# A nanobody interface with the ribosomal protein mL53

The starting design was a 112-residue nanobody modelled against mL53, a large ribosomal subunit protein from Saccharomycetales yeasts. All structures and outcomes here came from computation, not from measured binding.

Target sequence: MITKYFTSAIVRMPPAGHAAKLARVFLAQIPPRQRTDIDVQFKLLNPTETAVPEIKVKFKDGTLLDVDPLTTSTREMVETFDRHSRKLQVEDALKE

Starting nanobody: EVQLVESGGGLVQAGGSLRLSCVASGITLGDHLLAWYRQPPGNERDWVATIVDGWAFYADSVKGRFTVSRDNAKNTLYLQMNSLEPEDTATYYCWDDQHMIWGQGTLVTVSS

Backbone model:
């Protein structure tokens, strides 16, 4: 996962299930050297809570992207965020 | 037999400090998500702090005052609580996501 262009993320993680596993993978794929550069707003949902899980990323260009943690695979999540990161990477290369 | 046992609760004056411990038995803590929750009198359990994959996260109400940590050699999760306020009065529980288990809880009472 390309995290160079992330500025913040929202992670609302349920205690168990697919969305919980996806949220853990998302957090694990942020390299330690990037963790001070990305403001991760985390909440572990209460076990009795019916609130909707959330994974949302804000990019350096102000773009907000999210995935549905209940239905999105790890591959789909990575491709969703990488698509925008690659767009920004190309735009940076054109800024000479 | 899988158990989580909290300890370190007690009565403390506002501005004081406590350190809670959660000792696991029958499981190895390793790379699990481990969390502290608290249940104020007459209210639901609220999330307090989480340690997961080298991350440490805190609820806004405790950020800057509480520190979560673990000692894998002792199979123990810790919660260091500083600058305690009367609103921190609650029964504190530890949680392990892999086994979906709670401890029995330890009572913290903060007097003004």
């Amino acid at each position: 996962m390309i995290t160079k262009y992330f500025t913040s993320a929202i992670v609302r993680m349920p205690p168990a299930g697919h969305a919980a596993k996806l949220a853990r993978v998302f957090l694990a794929q942020i390299p330690p050297r990037q963790r001070t550069d990305i403001d991760v707003q985390f909440k572990l949902l209460n076990p009795t809570e019916t609130a909707v899980p959330e994974i949302k990323v804000k990019f350096k260009d102000g773009t907000l992207l999210d995935v549905d943690p209940l239905t999105t695979s790890t591959r789909e999540m990575v491709e969703t965020f990488d698509r925008h990161s690659r767009k920004l990477q190309v735009e940076d290369a054109l800024k000479e | 037999e899988v158990q989580l046992v909290e300890s370190g609760g007690g009565l403390v004056q506002a501005g004081g400090s406590l350190r809670l411990s959660c000792v696991a038995s029958g499981i190895t803590l390793g790379d699990h998500l481990l969390a502290w929750y608290r249940q104020p009198p007459g209210n639901e359990r609220d999330w307090v702090a989480t340690i997961v994959d080298g991350w440490a996260f805190y609820a806004d109400s405790v950020k800057g005052r509480f520190t979560v940590s673990r000692d894998n050699a002792k199979n123990t999760l810790y919660l260091q609580m500083n600058s305690l306020e009367p609103e921190d009065t609650a029964t504190y529980y530890c949680w392990d996501d892999q086994h979906m288990i709670w401890g029995q809880g330890t009572l913290v009472t903060v007097s003004s």

Numbering runs sequentially along each chain rather than following an antibody scheme. Residues belong to the binder unless labelled as the target's.

The nanobody used its framework as well as its three binding loops (CDRs). Framework Tyr37, Arg45 and Trp47 lay along target residues 42 to 47, a strand and its adjoining loop. CDR2 rested Trp55 and Phe57 on a hydrophobic patch around target Leu27 and Val40, while CDR1 and CDR3 approached target Met13, Pro15 and Arg24.

Each variant was compared with the parent sequence, the best design at that point. Its substitutions were carried forward only where stated.

## The loops around the target's helical face

The first variant combined Gly54→Gln and Phe57→Tyr. Gly54 had grazed target Arg35, and Phe57 had packed against target Leu27, Val40 and Phe42. The variant was predicted to be a far weaker binder than the parent sequence. No reliable pose emerged. A hydroxyl may have suited the greasy patch poorly, or the loop may have needed glycine's flexibility.

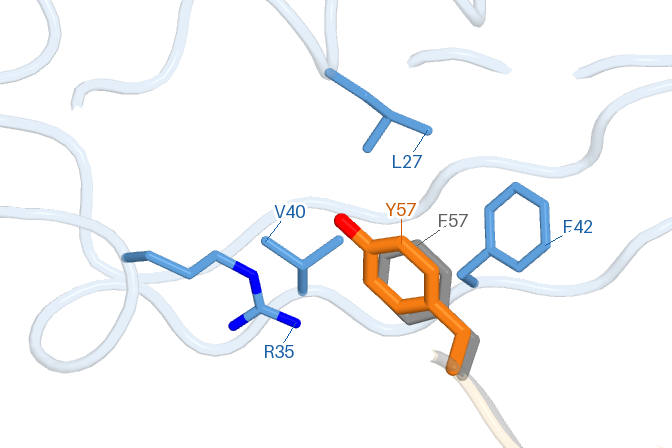
Phe57→Tyr is shown near target Leu27, Val40 and Phe42, with the old side chain gray, the new one orange and target residues blue. Throughout, dashed lines are the polar contacts of just the one model drawn; the description keeps to bonds found in a majority of the models.

Asp31→Ser and Leu33→Ile changed CDR1, where the Asp31 backbone had hydrogen-bonded to target Arg24 and Leu33 had touched target Met13. Predicted affinity fell. Ser31 kept the bond and Ile33 reached both target residues, but Asp53 lost its backbone hydrogen bond to target Arg35. Removing a negative charge near an arginine may also have cost something.

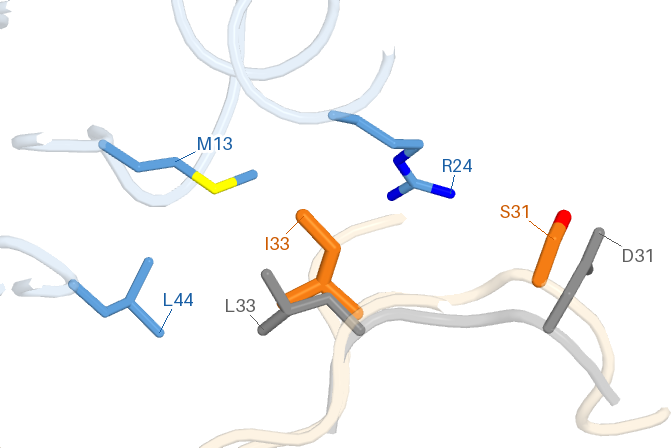
Leu33→Ile and Asp31→Ser are shown with target Met13, Arg24 and Leu44.

Asp97→Pro replaced a CDR3 residue that had formed a salt bridge with target Arg24. Relative to the parent sequence, this made an equivalent binder in the prediction. Pro97 only brushed target Pro15, suggesting that the salt bridge had contributed little net benefit.

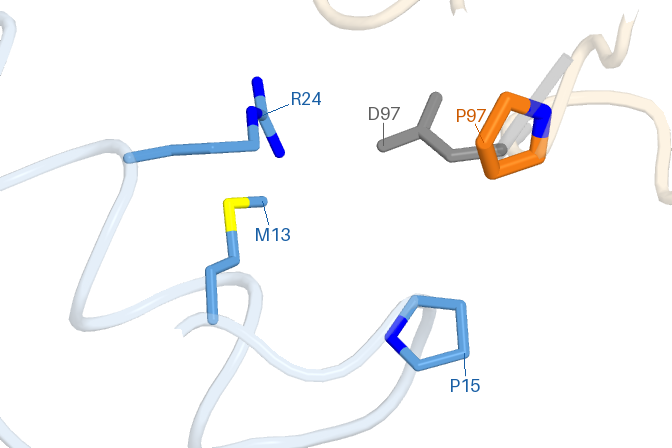
Asp97→Pro is shown with target Met13, Pro15 and Arg24.

Val52→Phe enlarged a CDR2 side chain that had scarcely reached target Arg24 and Leu27. The variant was predicted to be a stronger binder and became the parent sequence. Phe52 packed against target Arg24, Leu27 and Ala28, and Asp53 gained a salt bridge to target Arg35. The ring probably filled space along the helix that valine had left open.

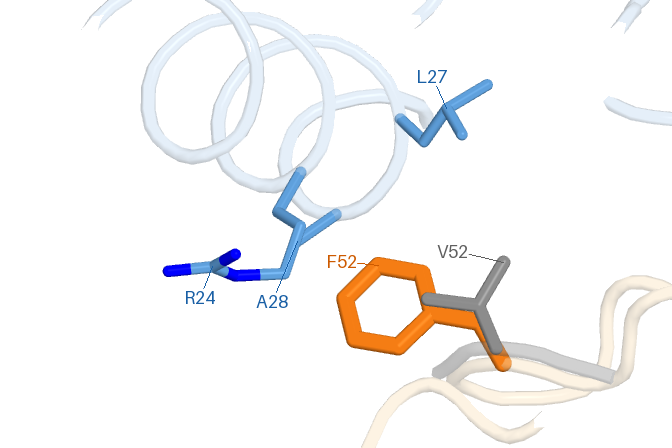
Val52→Phe is shown with target Arg24, Leu27 and Ala28.

Leu33→Arg came with Ala35→Thr. Leu33 now lay against target Met13 and Arg24, while Ala35 just reached target Leu44. Computed affinity dropped sharply, and no dependable pose was found. Arg33 may have been repelled by target Arg24, although crowding by threonine was also possible.

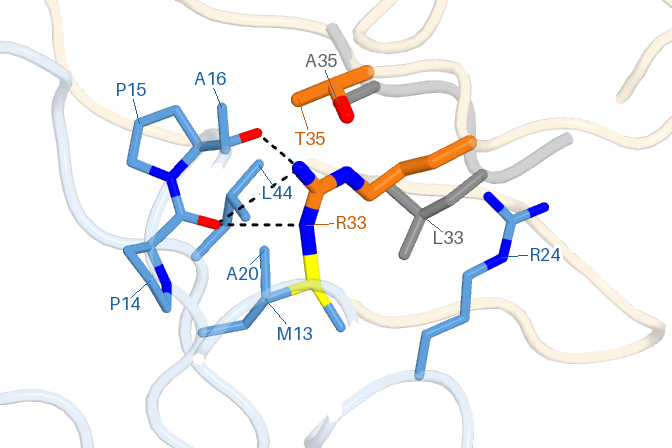
Leu33→Arg and Ala35→Thr are shown with target Met13, Arg24 and Leu44.

Trp55→Arg replaced a residue that had packed against target Leu27, Ile30, Arg35 and Val40 and hydrogen-bonded to the target Leu27 backbone. It made the nanobody a much poorer predicted binder, with no convincing placement. The substitution probably sacrificed a broad hydrophobic contact while bringing positive charge near target Arg35.

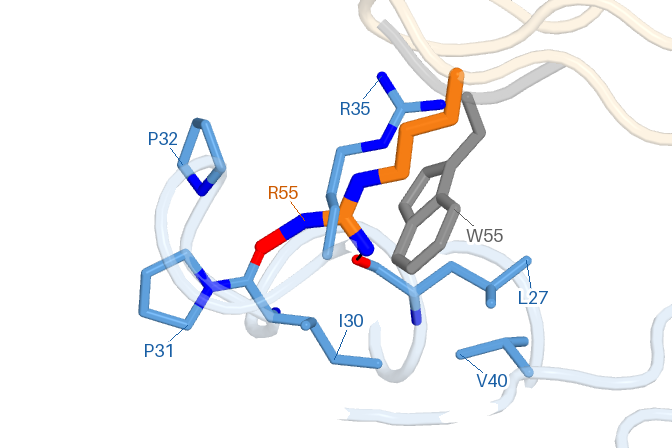
Trp55→Arg is shown with target Leu27, Ile30, Arg35 and Val40.

## Target Arg24 and the surrounding loops

Phe52→Val was paired with Asp97→Phe. Phe52 had covered target Arg24, Leu27 and Ala28, and Asp97 had both packed and paired its charge with target Arg24. The variant was predicted to be a much weaker binder. Val52 retained only target Leu27, Phe97 lay against target Met13, Pro15 and Leu44, and the Asp53 salt bridge disappeared. Undoing the earlier gain at position 52 probably explained part of the loss.

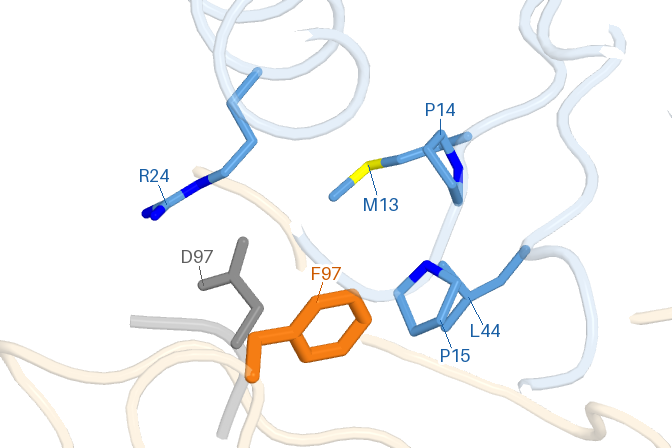
Asp97→Phe is shown with target Met13, Pro15, Arg24 and Leu44.

Asp97→Phe, again replacing the partner of target Arg24, was next combined with Gly30→Glu, at a position without steady target contact. Predicted affinity fell. Glu30 made no lasting contact either. Phe97 touched target Met13, Pro15, Ala20 and Arg24, but Phe52 lost target Leu27, so the new ring may have disturbed existing packing.

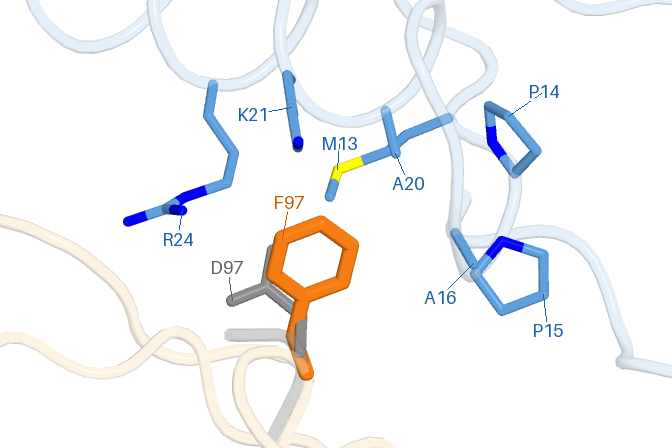
Asp97→Phe is shown with target Met13, Pro15, Ala20 and Arg24.

Gly30→Asp changed that same noncontacting glycine alone. It left the nanobody an equivalent binder in the model. Asp30 stayed clear of the target, and Tyr37 lost contact with target Pro47 at no evident cost. Tolerance of an acid here cast suspicion on Phe97 in the preceding pair.

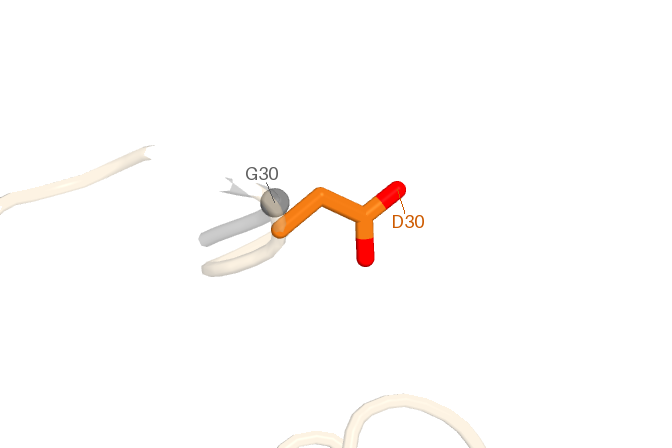
Gly30→Asp is shown with no target residue close enough to draw.

## CDR2 and the hydrophobic patch

Phe52→Asn put a small amide in place of the ring lying on target Arg24, Leu27 and Ala28. This variant was predicted to be a far weaker binder. Asn52 hardly reached target Arg24 and Leu27, and was probably too short and polar to cover the helix.

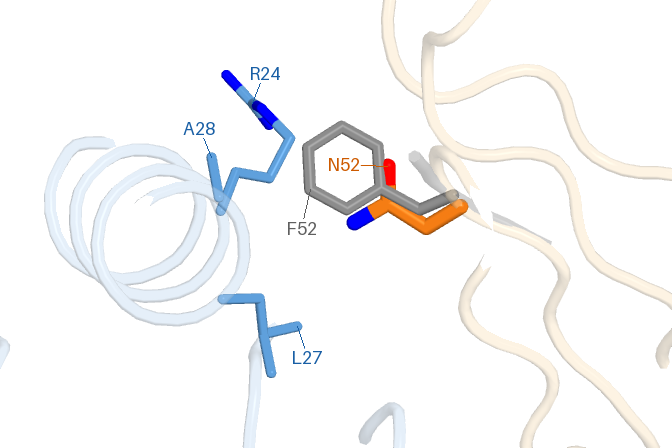
Phe52→Asn is shown with target Arg24, Leu27 and Ala28.

Trp55→Met exchanged the indole that had spanned target Leu27, Ile30, Arg35 and Val40 for a flexible chain. Modelled affinity fell steeply. Met55 touched only target Leu27 and Arg35 and could not donate tryptophan's hydrogen bond. Hydrophobicity alone was apparently insufficient.

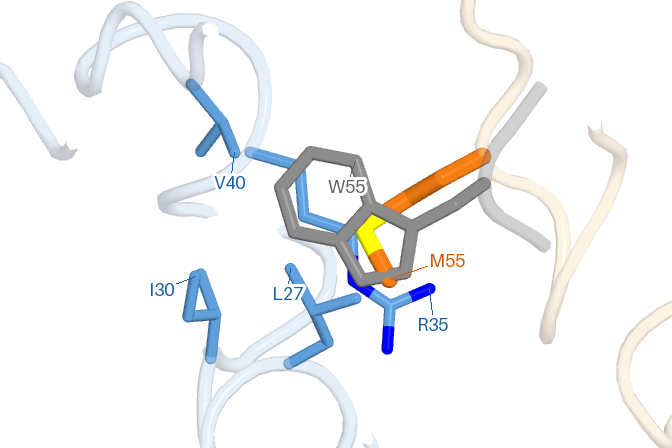
Trp55→Met is shown with target Leu27, Ile30, Arg35 and Val40.

Thr50→Arg altered a small residue resting on target Phe42. Relative to the parent sequence, it made a far poorer predicted binder. The complex could not be placed reliably, plausibly because a long, charged side chain had no room against the strand.

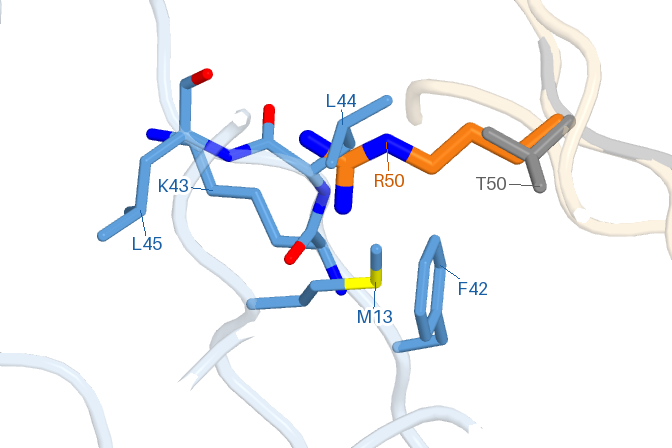
Thr50→Arg is overlaid on the parent's pose, with target Met13, Phe42 and Leu44.

Phe52→Ser and Phe57→Tyr changed two rings, one on target Arg24, Leu27 and Ala28, the other on target Leu27, Val40 and Phe42. The variant was predicted to bind much more weakly and had no trustworthy pose. Both substitutions added polarity around target Leu27, but Tyr57 was never tested alone, so its share remained uncertain.

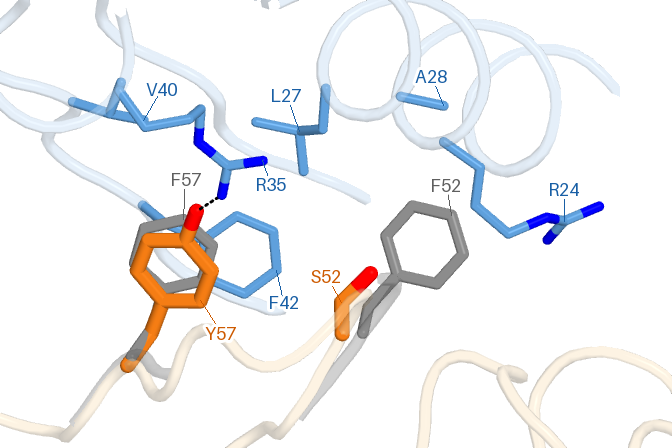
Phe57→Tyr and Phe52→Ser are shown with target Arg24, Leu27, Val40 and Phe42.

Trp55→Gln substituted an amide for the indole that had covered the patch and bonded to the target Leu27 backbone. Predicted affinity dropped greatly, with no settled pose. Glutamine can donate hydrogen bonds but, like arginine and methionine, presumably could not replace the large, flat ring.

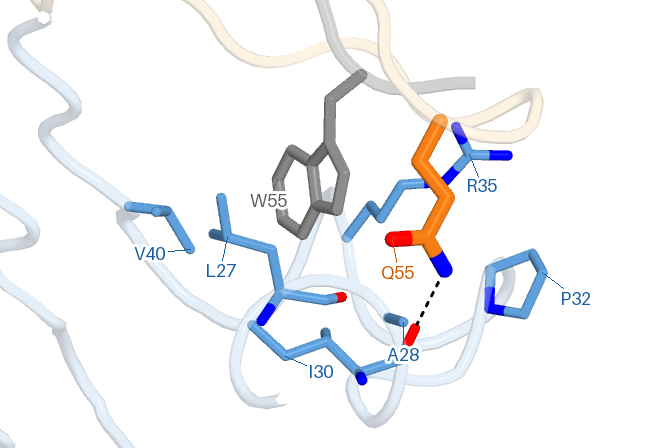
Trp55→Gln is shown with target Leu27, Ile30, Arg35 and Val40.

## The target's proline loop and neighbouring helix

Asp97→Gln replaced the salt-bridge partner of target Arg24 with a longer, neutral residue. It made the nanobody a better predicted binder, and this variant became the parent sequence. Gln97 still hydrogen-bonded to target Arg24, while also packing on target Pro15 and bonding to its backbone. An amide both donates and accepts hydrogen bonds, which probably let it link the two sites.

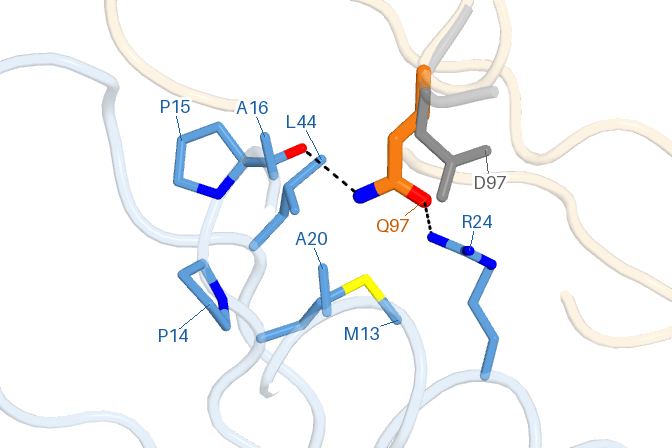
Asp97→Gln is shown with target Pro15, Ala20 and Arg24.

Gln97→Val was combined with Met100→Glu. Gln97 had linked target Pro15 and Arg24, and Met100 had touched target Ala16. The variant was predicted to be about as effective a binder as the parent sequence. Val97 packed on target Met13, and Glu100 stayed against target Ala16. Trp95 left target Leu44 but bonded to the target Pro15 backbone, and Gln98 reached target Arg24, perhaps offsetting glutamine's lost bonds.

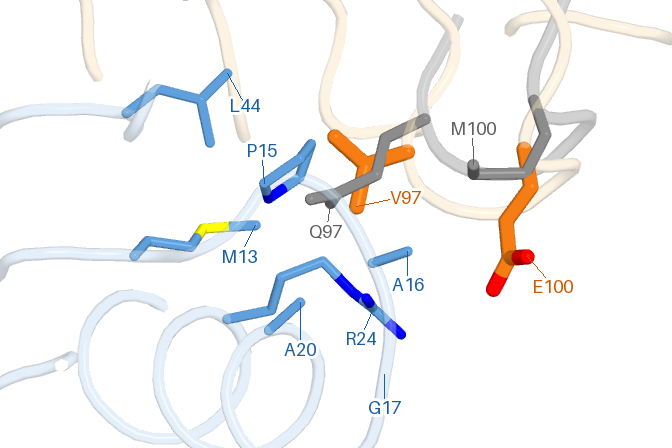
Gln97→Val and Met100→Glu are shown with target Met13, Pro15, Ala16 and Arg24.

Thr28→Asn was then paired with Met100→Glu. Thr28 had made no steady contact, while Met100 had rested on target Ala16. Predicted affinity rose, and both substitutions entered the parent sequence. Asn28 remained off the interface, Glu100 kept target Ala16, and the same Trp95 and Gln98 changes appeared, now with Gln97 retained. Their recurrence pointed toward Glu100, but neither substitution was tested alone.

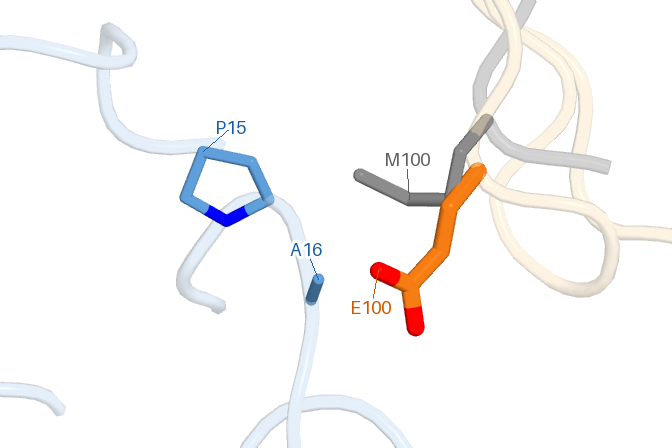
Met100→Glu is shown with target Pro15 and Ala16.

Leu33→Ser and Phe52→Pro shrank two neighbours of target Arg24. Leu33 had also touched target Met13, and Phe52 target Leu27 and Ala28. Together they made a poorer predicted binder. Ser33 only grazed target Arg24, Pro52 only grazed target Leu27, and Trp55 lost its hydrogen bond. Reduced packing along the helix was the likely cause.

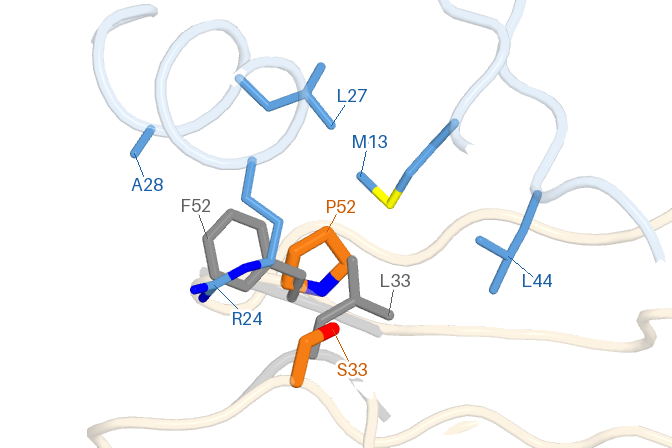
Phe52→Pro and Leu33→Ser are shown with target Met13, Arg24, Leu27 and Ala28.

Gln97→Phe replaced an amide that by now bonded to target Arg24 and the backbones of target Pro14 and Pro15. This variant was predicted to be a far weaker binder. Phe97 packed on target Met13, Pro15, Ala20 and Arg24, but Phe52 lost target Leu27, Asp53 lost target Ala28, and Trp95 lost its hydrogen bond. Since proline and valine had been tolerated here, the ring's bulk probably mattered beyond the missing polar bonds.

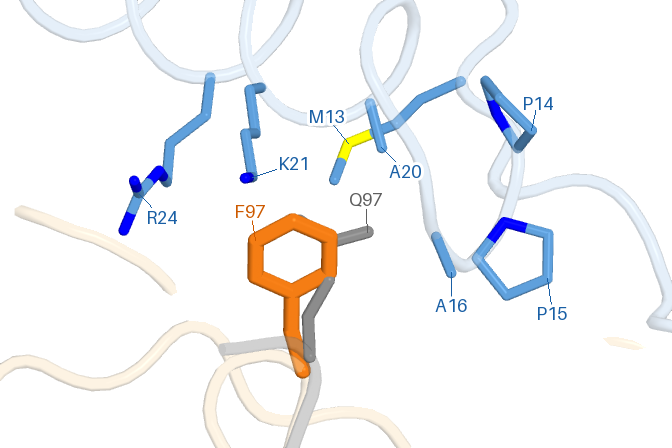
Gln97→Phe is shown with target Met13, Pro15, Ala20 and Arg24.

## What the target favored

The best design carried Thr28→Asn, Val52→Phe, Asp97→Gln and Met100→Glu. Its interface was modelled with confidence, and it was predicted to bind far better than the starting nanobody.

Final nanobody: EVQLVESGGGLVQAGGSLRLSCVASGINLGDHLLAWYRQPPGNERDWVATIFDGWAFYADSVKGRFTVSRDNAKNTLYLQMNSLEPEDTATYYCWDQQHEIWGQGTLVTVSS

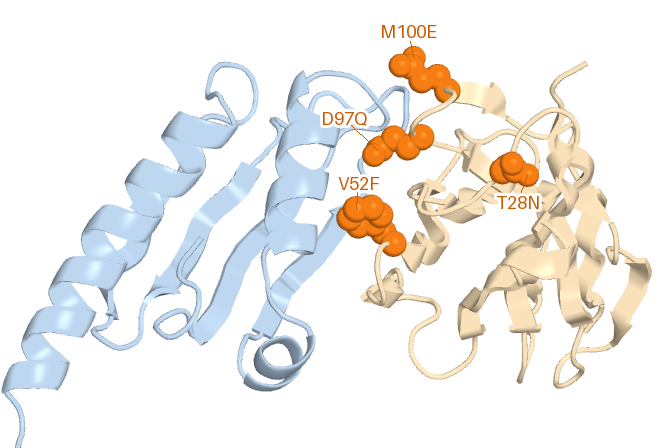
The final complex is shown with the target pale blue, the binder pale orange and side chains that differ from the start as orange spheres.

The predictions favored aromatic coverage around target Leu27: phenylalanine at 52 against the helix, tryptophan at 55 for both breadth and a backbone hydrogen bond, and, less certainly, phenylalanine at 57. Small Thr50 suited target Phe42, Leu33 suited target Met13, and Asp53 paired with target Arg35. Framework Tyr37, Arg45 and Trp47 held the target's strand and loop, though they were never varied.

At 97, the predictions preferred glutamine, linking target Arg24 to the proline loop's backbone. Asn28 and Glu100 were supported only as a pair. They disfavored phenylalanine at 97, smaller or polar residues at 52, every replacement tried at 55, and arginine at 50 or, probably, 33.